Minibinder variants against the bacterial nitrite reductase [NAD(P)H] small subunit

The starting design was a 79-residue minibinder that set its strands and a long loop against the small subunit of bacterial nitrite reductase [NAD(P)H].

Target: MNKGLMINLGPMNQVAVGHGFCFIVKESEIAVFRTRDGNLYAIENKCPHLQGPLADGIIGEGKVVCPLHGHKFDLESGEGSEDGECVKTFNVWEDHNNIMLEYS

Starting design: MKVKARVIIFRTDKDLDLIHLDEMEDEDITIEIDENDSKEEILEKVKEKVGKKNKGLSVSMEKEDGKMLILKSVEPPEN

This is the structural model for those sequences.
Amino acid sequence: MNKGLMINLGPMNQVAVGHGFCFIVKESEIAVFRTRDGNLYAIENKCPHLQGPLADGIIGEGKVVCPLHGHKFDLESGEGSEDGECVKTFNVWEDHNNIMLEYS
Amino acid sequence: MKVKARVIIFRTDKDLDLIHLDEMEDEDITIEIDENDSKEEILEKVKEKVGKKNKGLSVSMEKEDGKMLILKSVEPPEN
């Protein structure tokens, strides 16, 4: 496997500001979020608690809230609010109005 | 038909549509939905059941096929 595969996920407008969207990347579900301050974040989509879809969660204060049971995850670090819970994060950025992901 | 739903209730910032996580509440409810109800109609039934005005809602329901339906409504904070 090549380290840091660079993948173009397509136009920014697939992800509404203030929301997340789930992309399928190499059979992995990756949730990509656009915050209102203009940042992009990418994390594993499945909440480690009961696999709730984090892309459908509400976001605020730099965190996403799992829609099933309200477990929170820091969008930058992936750290969960519950002991031992975390999600993998991915590098993501905008390039020429497209969402670029470093898949590793 | 009667459906069980989990509702997360939250407050948003009046200026930025931000969600205040420290004031979140959750509630389990049962609502009656029609198979022809739109997402908006379902959200209105939830709002009536929980009795929270000017709050944001995140509603999750398990459909008959085992898949989740998740609906969100964001409203400005109370004046």

From the strands, binder I8, F10, M68 and I70 covered target P53, D56, I58, P67 and L68, while binder S60 and K72 hydrogen-bonded to the backbone of target P67 and D56, respectively. In the loop, binder D17 formed a salt bridge with target R36, and binder I19, L21 and M24 lay along target I58 to E61, K63, V65 and K72. All structures and effects of edits were computed, not measured.

1. When H20->I/K72->L was introduced, the predicted complex was weaker than for the starting design, the first incumbent. Binder H20 had only grazed target E61, but binder K72 had rested on target D56 and I58, making a hydrogen bond that leucine cannot. That suggested the lysine mattered more, though the candidate had no reliable pose.

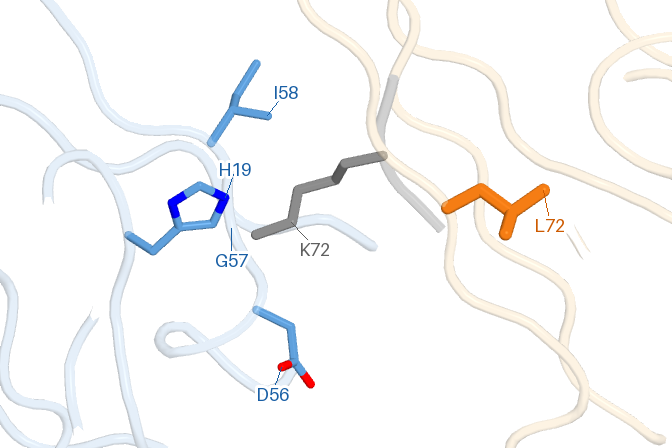
Binder K72->L overlaid on the earlier pose near target D56 and I58, with the old side chain gray, the new one orange and target residues blue. Here and below, any dashes link polar atoms that lie close in one sampled model; some don't hold up in repeat predictions, and the text doesn't count them.

2. The predicted binding outcome for I8->V/L16->S, against the incumbent, was a loss. Binder I8 had leaned on target P67, and binder L16 had hydrogen-bonded through its backbone to target R36. The shorter valine may have covered the proline less well, but no dependable pose emerged.

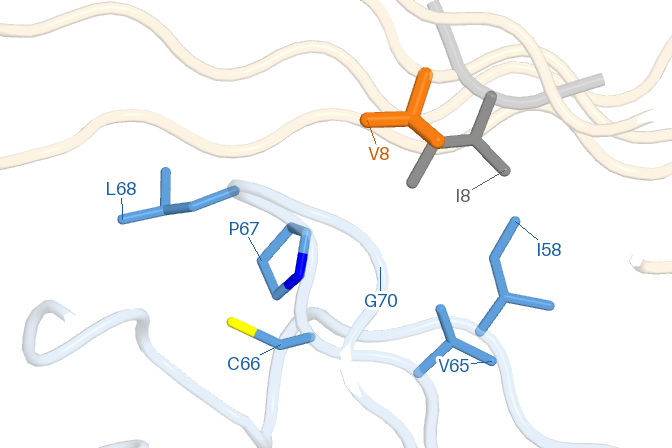
Binder I8->V near target V65, P67 and L68.

3. Once D17->A/I19->K was in the sequence, predicted affinity was essentially unchanged. The binder loop gave up its salt bridge to target R36, its packing on target I58 to G60 and a hydrogen bond to target E61. Binder L18 perhaps compensated by settling on target I58 and I59, with a backbone hydrogen bond to the latter.

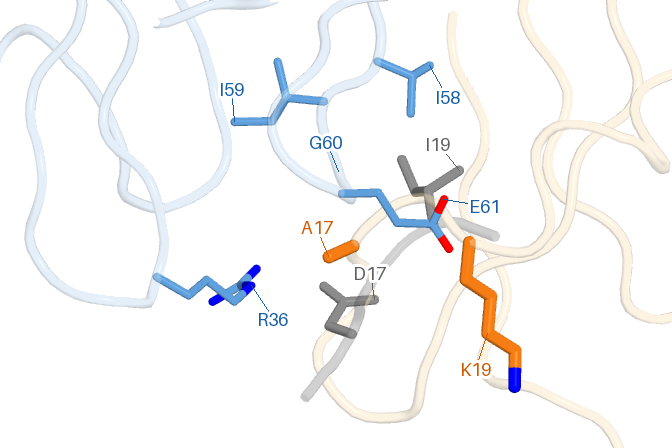
Binder D17->A/I19->K near target R36 and I58 to E61.

4. The binder received D17->E/S38->T, and the computed outcome was no real change. Binder E17 traded the salt bridge for a hydrogen bond to the backbone of target R36, again suggesting that the bridge was dispensable. Binder loop position 38 made no lasting contact either way.

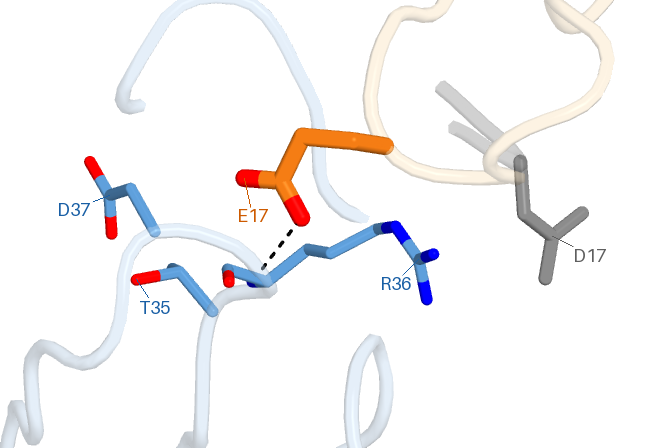
Binder D17->E near target T35, R36 and D37, with the old binder overlaid on the new pose.

5. After R6->K/K72->R, predicted affinity held, and the starting design remained the incumbent. Binder position 6 still brushed target L68 and H69. Binder R72 lay against target H19 and I58 without the hydrogen bond to target D56, so a long, positive side chain may have mattered more than that bond.

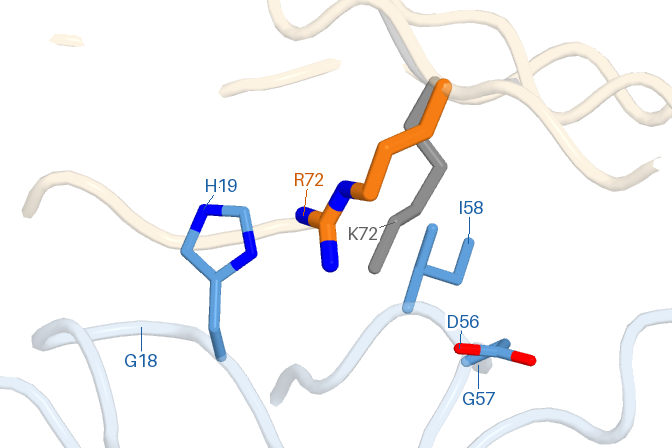
Binder K72->R near target H19, D56 and I58.

6. With L18->P/D26->I, predicted binding came out far stronger than for the incumbent, and both edits were kept. Neither position had made steady contact before; now binder P18 rested on target R36 and binder I26, in the second strand, grazed target H69. Binder R6 gained a hydrogen bond to that histidine, binder M24 reached target G70, and binder D17 exchanged its salt bridge for a hydrogen bond to target E61's backbone. Proline may have stiffened the loop, but neither edit was tested alone.

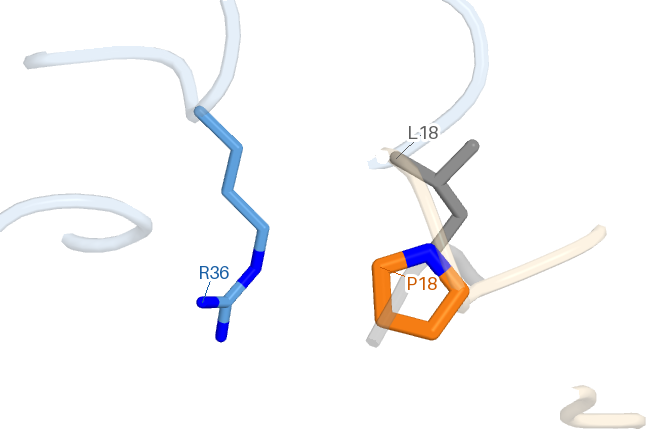
Binder L18->P beside target R36.

7. When L21->A/I70->F was introduced, the modelled complex was far weaker. Binder L21 had packed against target E61, K63, V65 and K72, a surface that alanine hardly reached. Binder F70 kept the isoleucine's contacts and added target L68, so the missing leucine seemed the likelier cause.

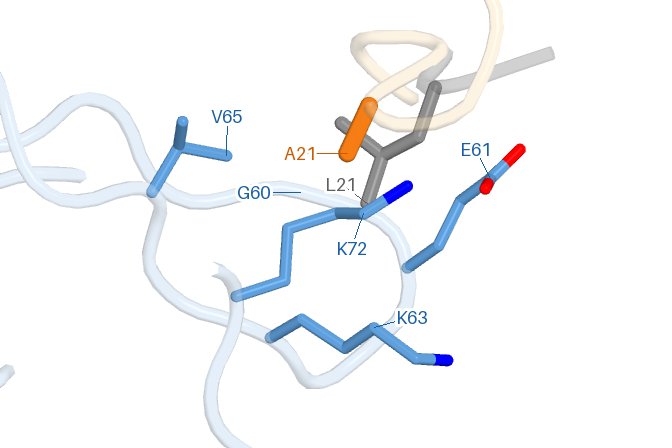
Binder L21->A near target E61, K63, V65 and K72.

8. The predicted outcome for I19->L/S60->T, relative to the incumbent, was a loss. Binder I19 had sat on target I58 and G60, whereas leucine only skimmed target E61. Binder T60 preserved the hydrogen bond to target P67, which pointed tentatively to poorly compensated loop packing.

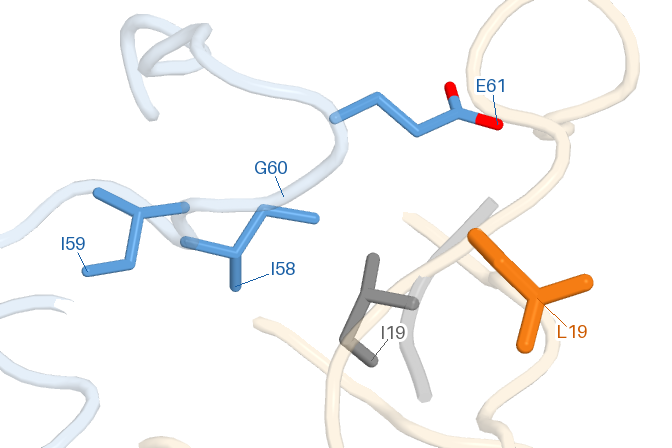
Binder I19->L near target I58, G60 and E61.

9. Once L21->D/I70->L was in place, expected affinity was far lower, and the candidate could not be placed with confidence. Aspartate plausibly suited neither the nonpolar target V65 nor the acidic target E61. Leucine at binder position 70 may also have fitted target P53 and P67 less well.

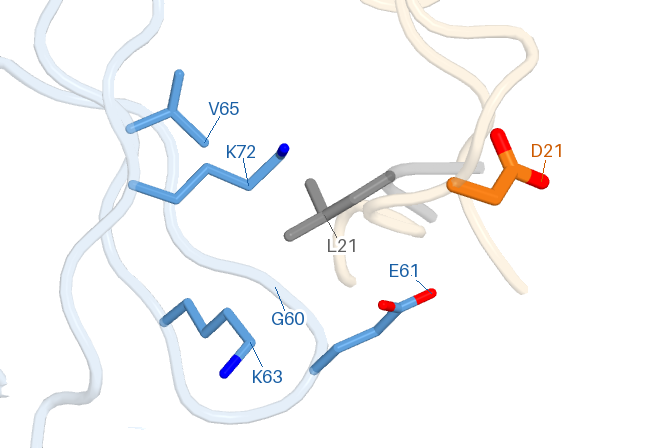
Binder L21->D overlaid on the earlier pose near target E61, V65 and K72.

10. The edits I8->A/L21->F were made, and the result was a steep decline in predicted binding. No trustworthy pose remained. Alanine may have left target P67 uncovered, and phenylalanine may have been too bulky for the leucine's place by target V65.

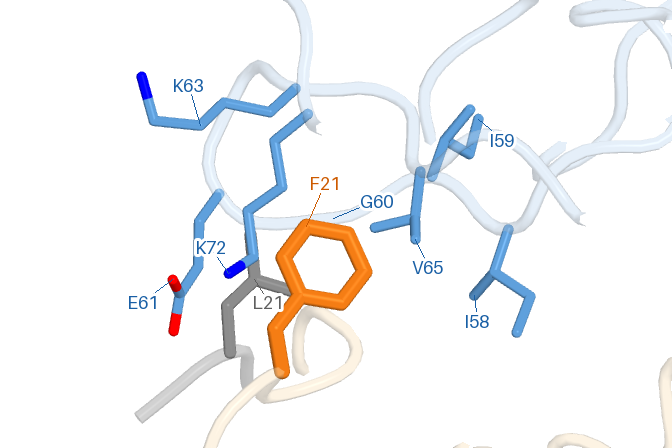
Binder L21->F near target E61, K63, V65 and K72.

11. As a result of M24->R/S60->N, predicted affinity decreased sharply. Binder M24 had packed against target V65, G70 and K72; arginine hydrogen-bonded to that glycine's backbone but put a positive charge beside the lysine. Binder N60 lacked serine's hydrogen bond to target P67. Either could have hurt, despite a new salt bridge from binder D22 to target K72.

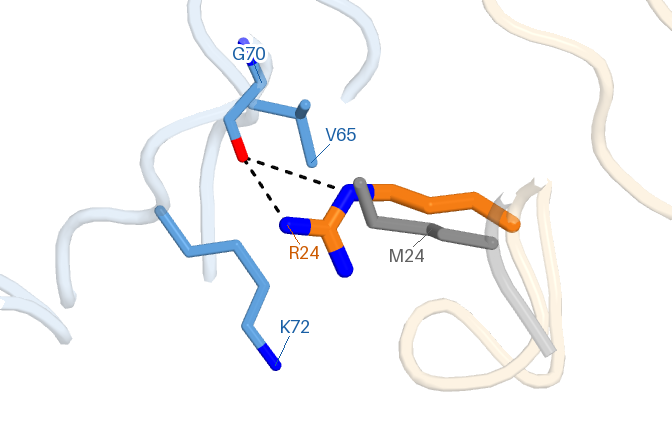
Binder M24->R near target V65, G70 and K72.

12. With F10->G/I26->Q, computed binding came out far weaker than for the incumbent, with no reliable pose. Binder F10 had covered target I58 and V65, while binder I26 had scarcely met target H69. Removing the ring from that nonpolar patch was the more plausible cause.

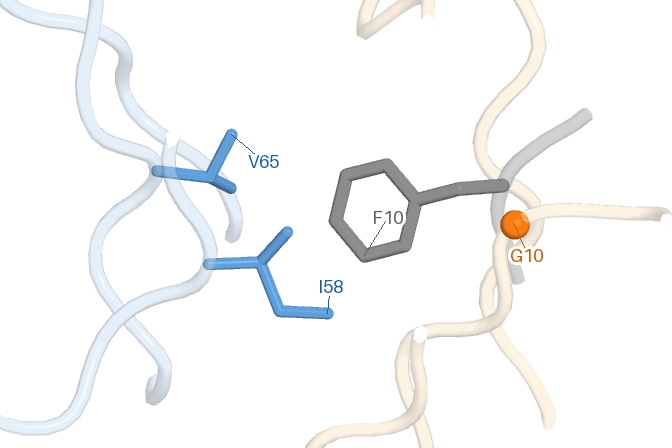
Binder F10->G near target I58 and V65.

13. When F10->I/I70->G was introduced, the predicted complex was much weaker and its arrangement uncertain. Isoleucine offered target I58 and V65 less surface than the ring had, and glycine left no side chain for target P53, D56 and P67. Lost hydrophobic packing was the probable reason.

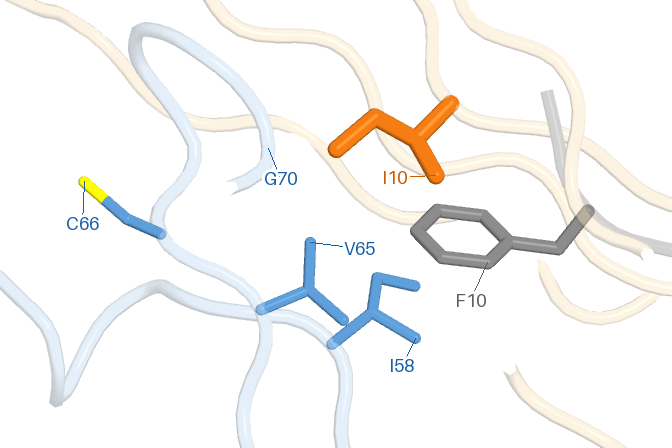
Binder F10->I overlaid on the earlier pose near target I58 and V65.

14. The predicted binding outcome for L16->G/V74->L was a gain, and this candidate became the incumbent. Binder G16 left target R36, which now lay against binder D15 and D17 instead of L16 and P18, restoring the D17 salt bridge. Binder L74, also in a loop, only brushed target H19 and I58. Glycine may have let its loop resettle, though the edits were not separated.

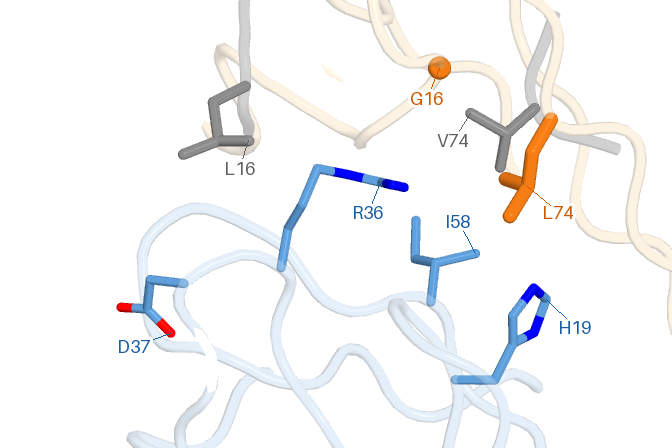
Binder L16->G/V74->L near target H19, R36 and I58.

15. Once S60->W/M68->W was in the sequence, predicted affinity was lower. Binder W60 rested on target L68, and binder W68 reached target P53, whereas methionine had only grazed target L68. The added packing apparently did not repay the loss of serine's hydrogen bond to target P67.

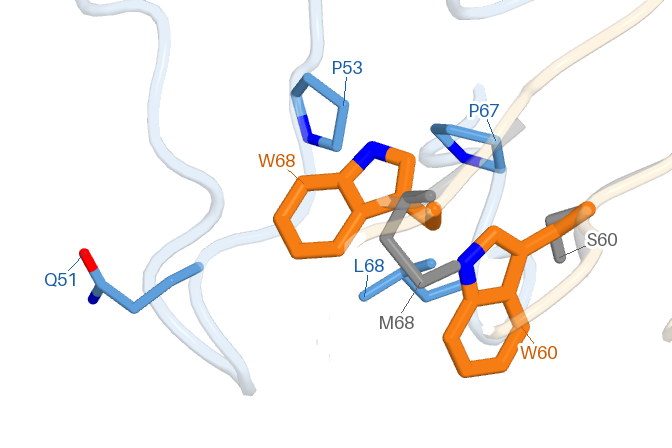
Binder S60->W/M68->W near target P53, P67 and L68.

16. The binder received P18->F/L74->Q, and the outcome was a large decline in predicted binding. In the incumbent, binder P18 lay on target I58 and I59; phenylalanine kept only I58, and binder Q74 made just glancing contact. Binder D15 left target R36, and binder K72 lost its hydrogen bond to target D56, perhaps because the binder shifted without the proline's restraint.

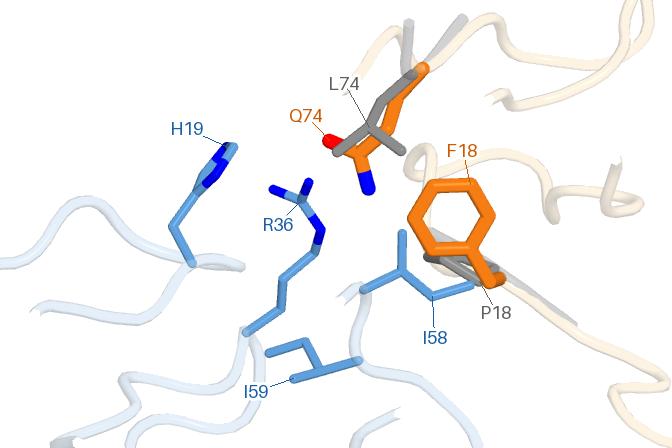
Binder P18->F/L74->Q near target H19, R36, I58 and I59.

The best design was candidate 14, carrying L16->G/L18->P/D26->I/V74->L. It had a confidently modelled interface and was predicted to bind far better than the start.

Final design: MKVKARVIIFRTDKDGDPIHLDEMEIEDITIEIDENDSKEEILEKVKEKVGKKNKGLSVSMEKEDGKMLILKSLEPPEN

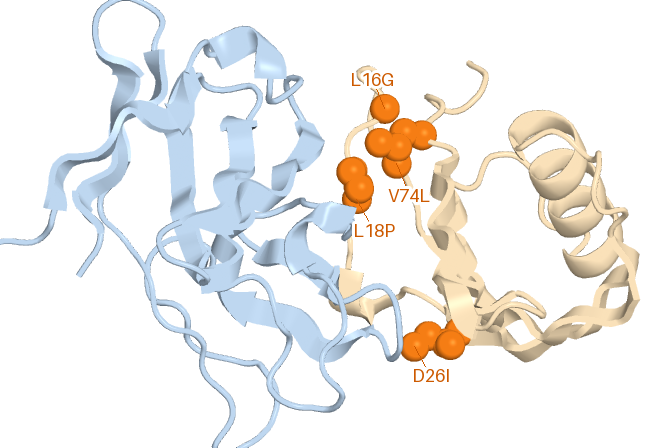
The final complex, with the target pale blue, the binder pale orange and side chains that differ from the start as orange spheres.

The predictions favored nonpolar cover for the target's hydrophobic surface: binder I8 and I70 on target P67, binder F10 on target I58, and binder L21 and M24 on target V65. Around these, they favored a small hydrogen-bond donor at binder position 60 for the backbone of target P67, and a long, positive side chain at binder position 72 near target D56 and I58. The binder loop fared best with G16 and P18, which arrived with L74 and I26, respectively; its salt bridge to target R36 appeared optional.

The predictions disfavored shrinking binder positions 8, 10, 21 or 70, placing an acid or a ring at 21, adding positive charge at 24, and putting large aromatics at 18 or 60. Because every candidate carried two edits, each single-position preference remained an inference.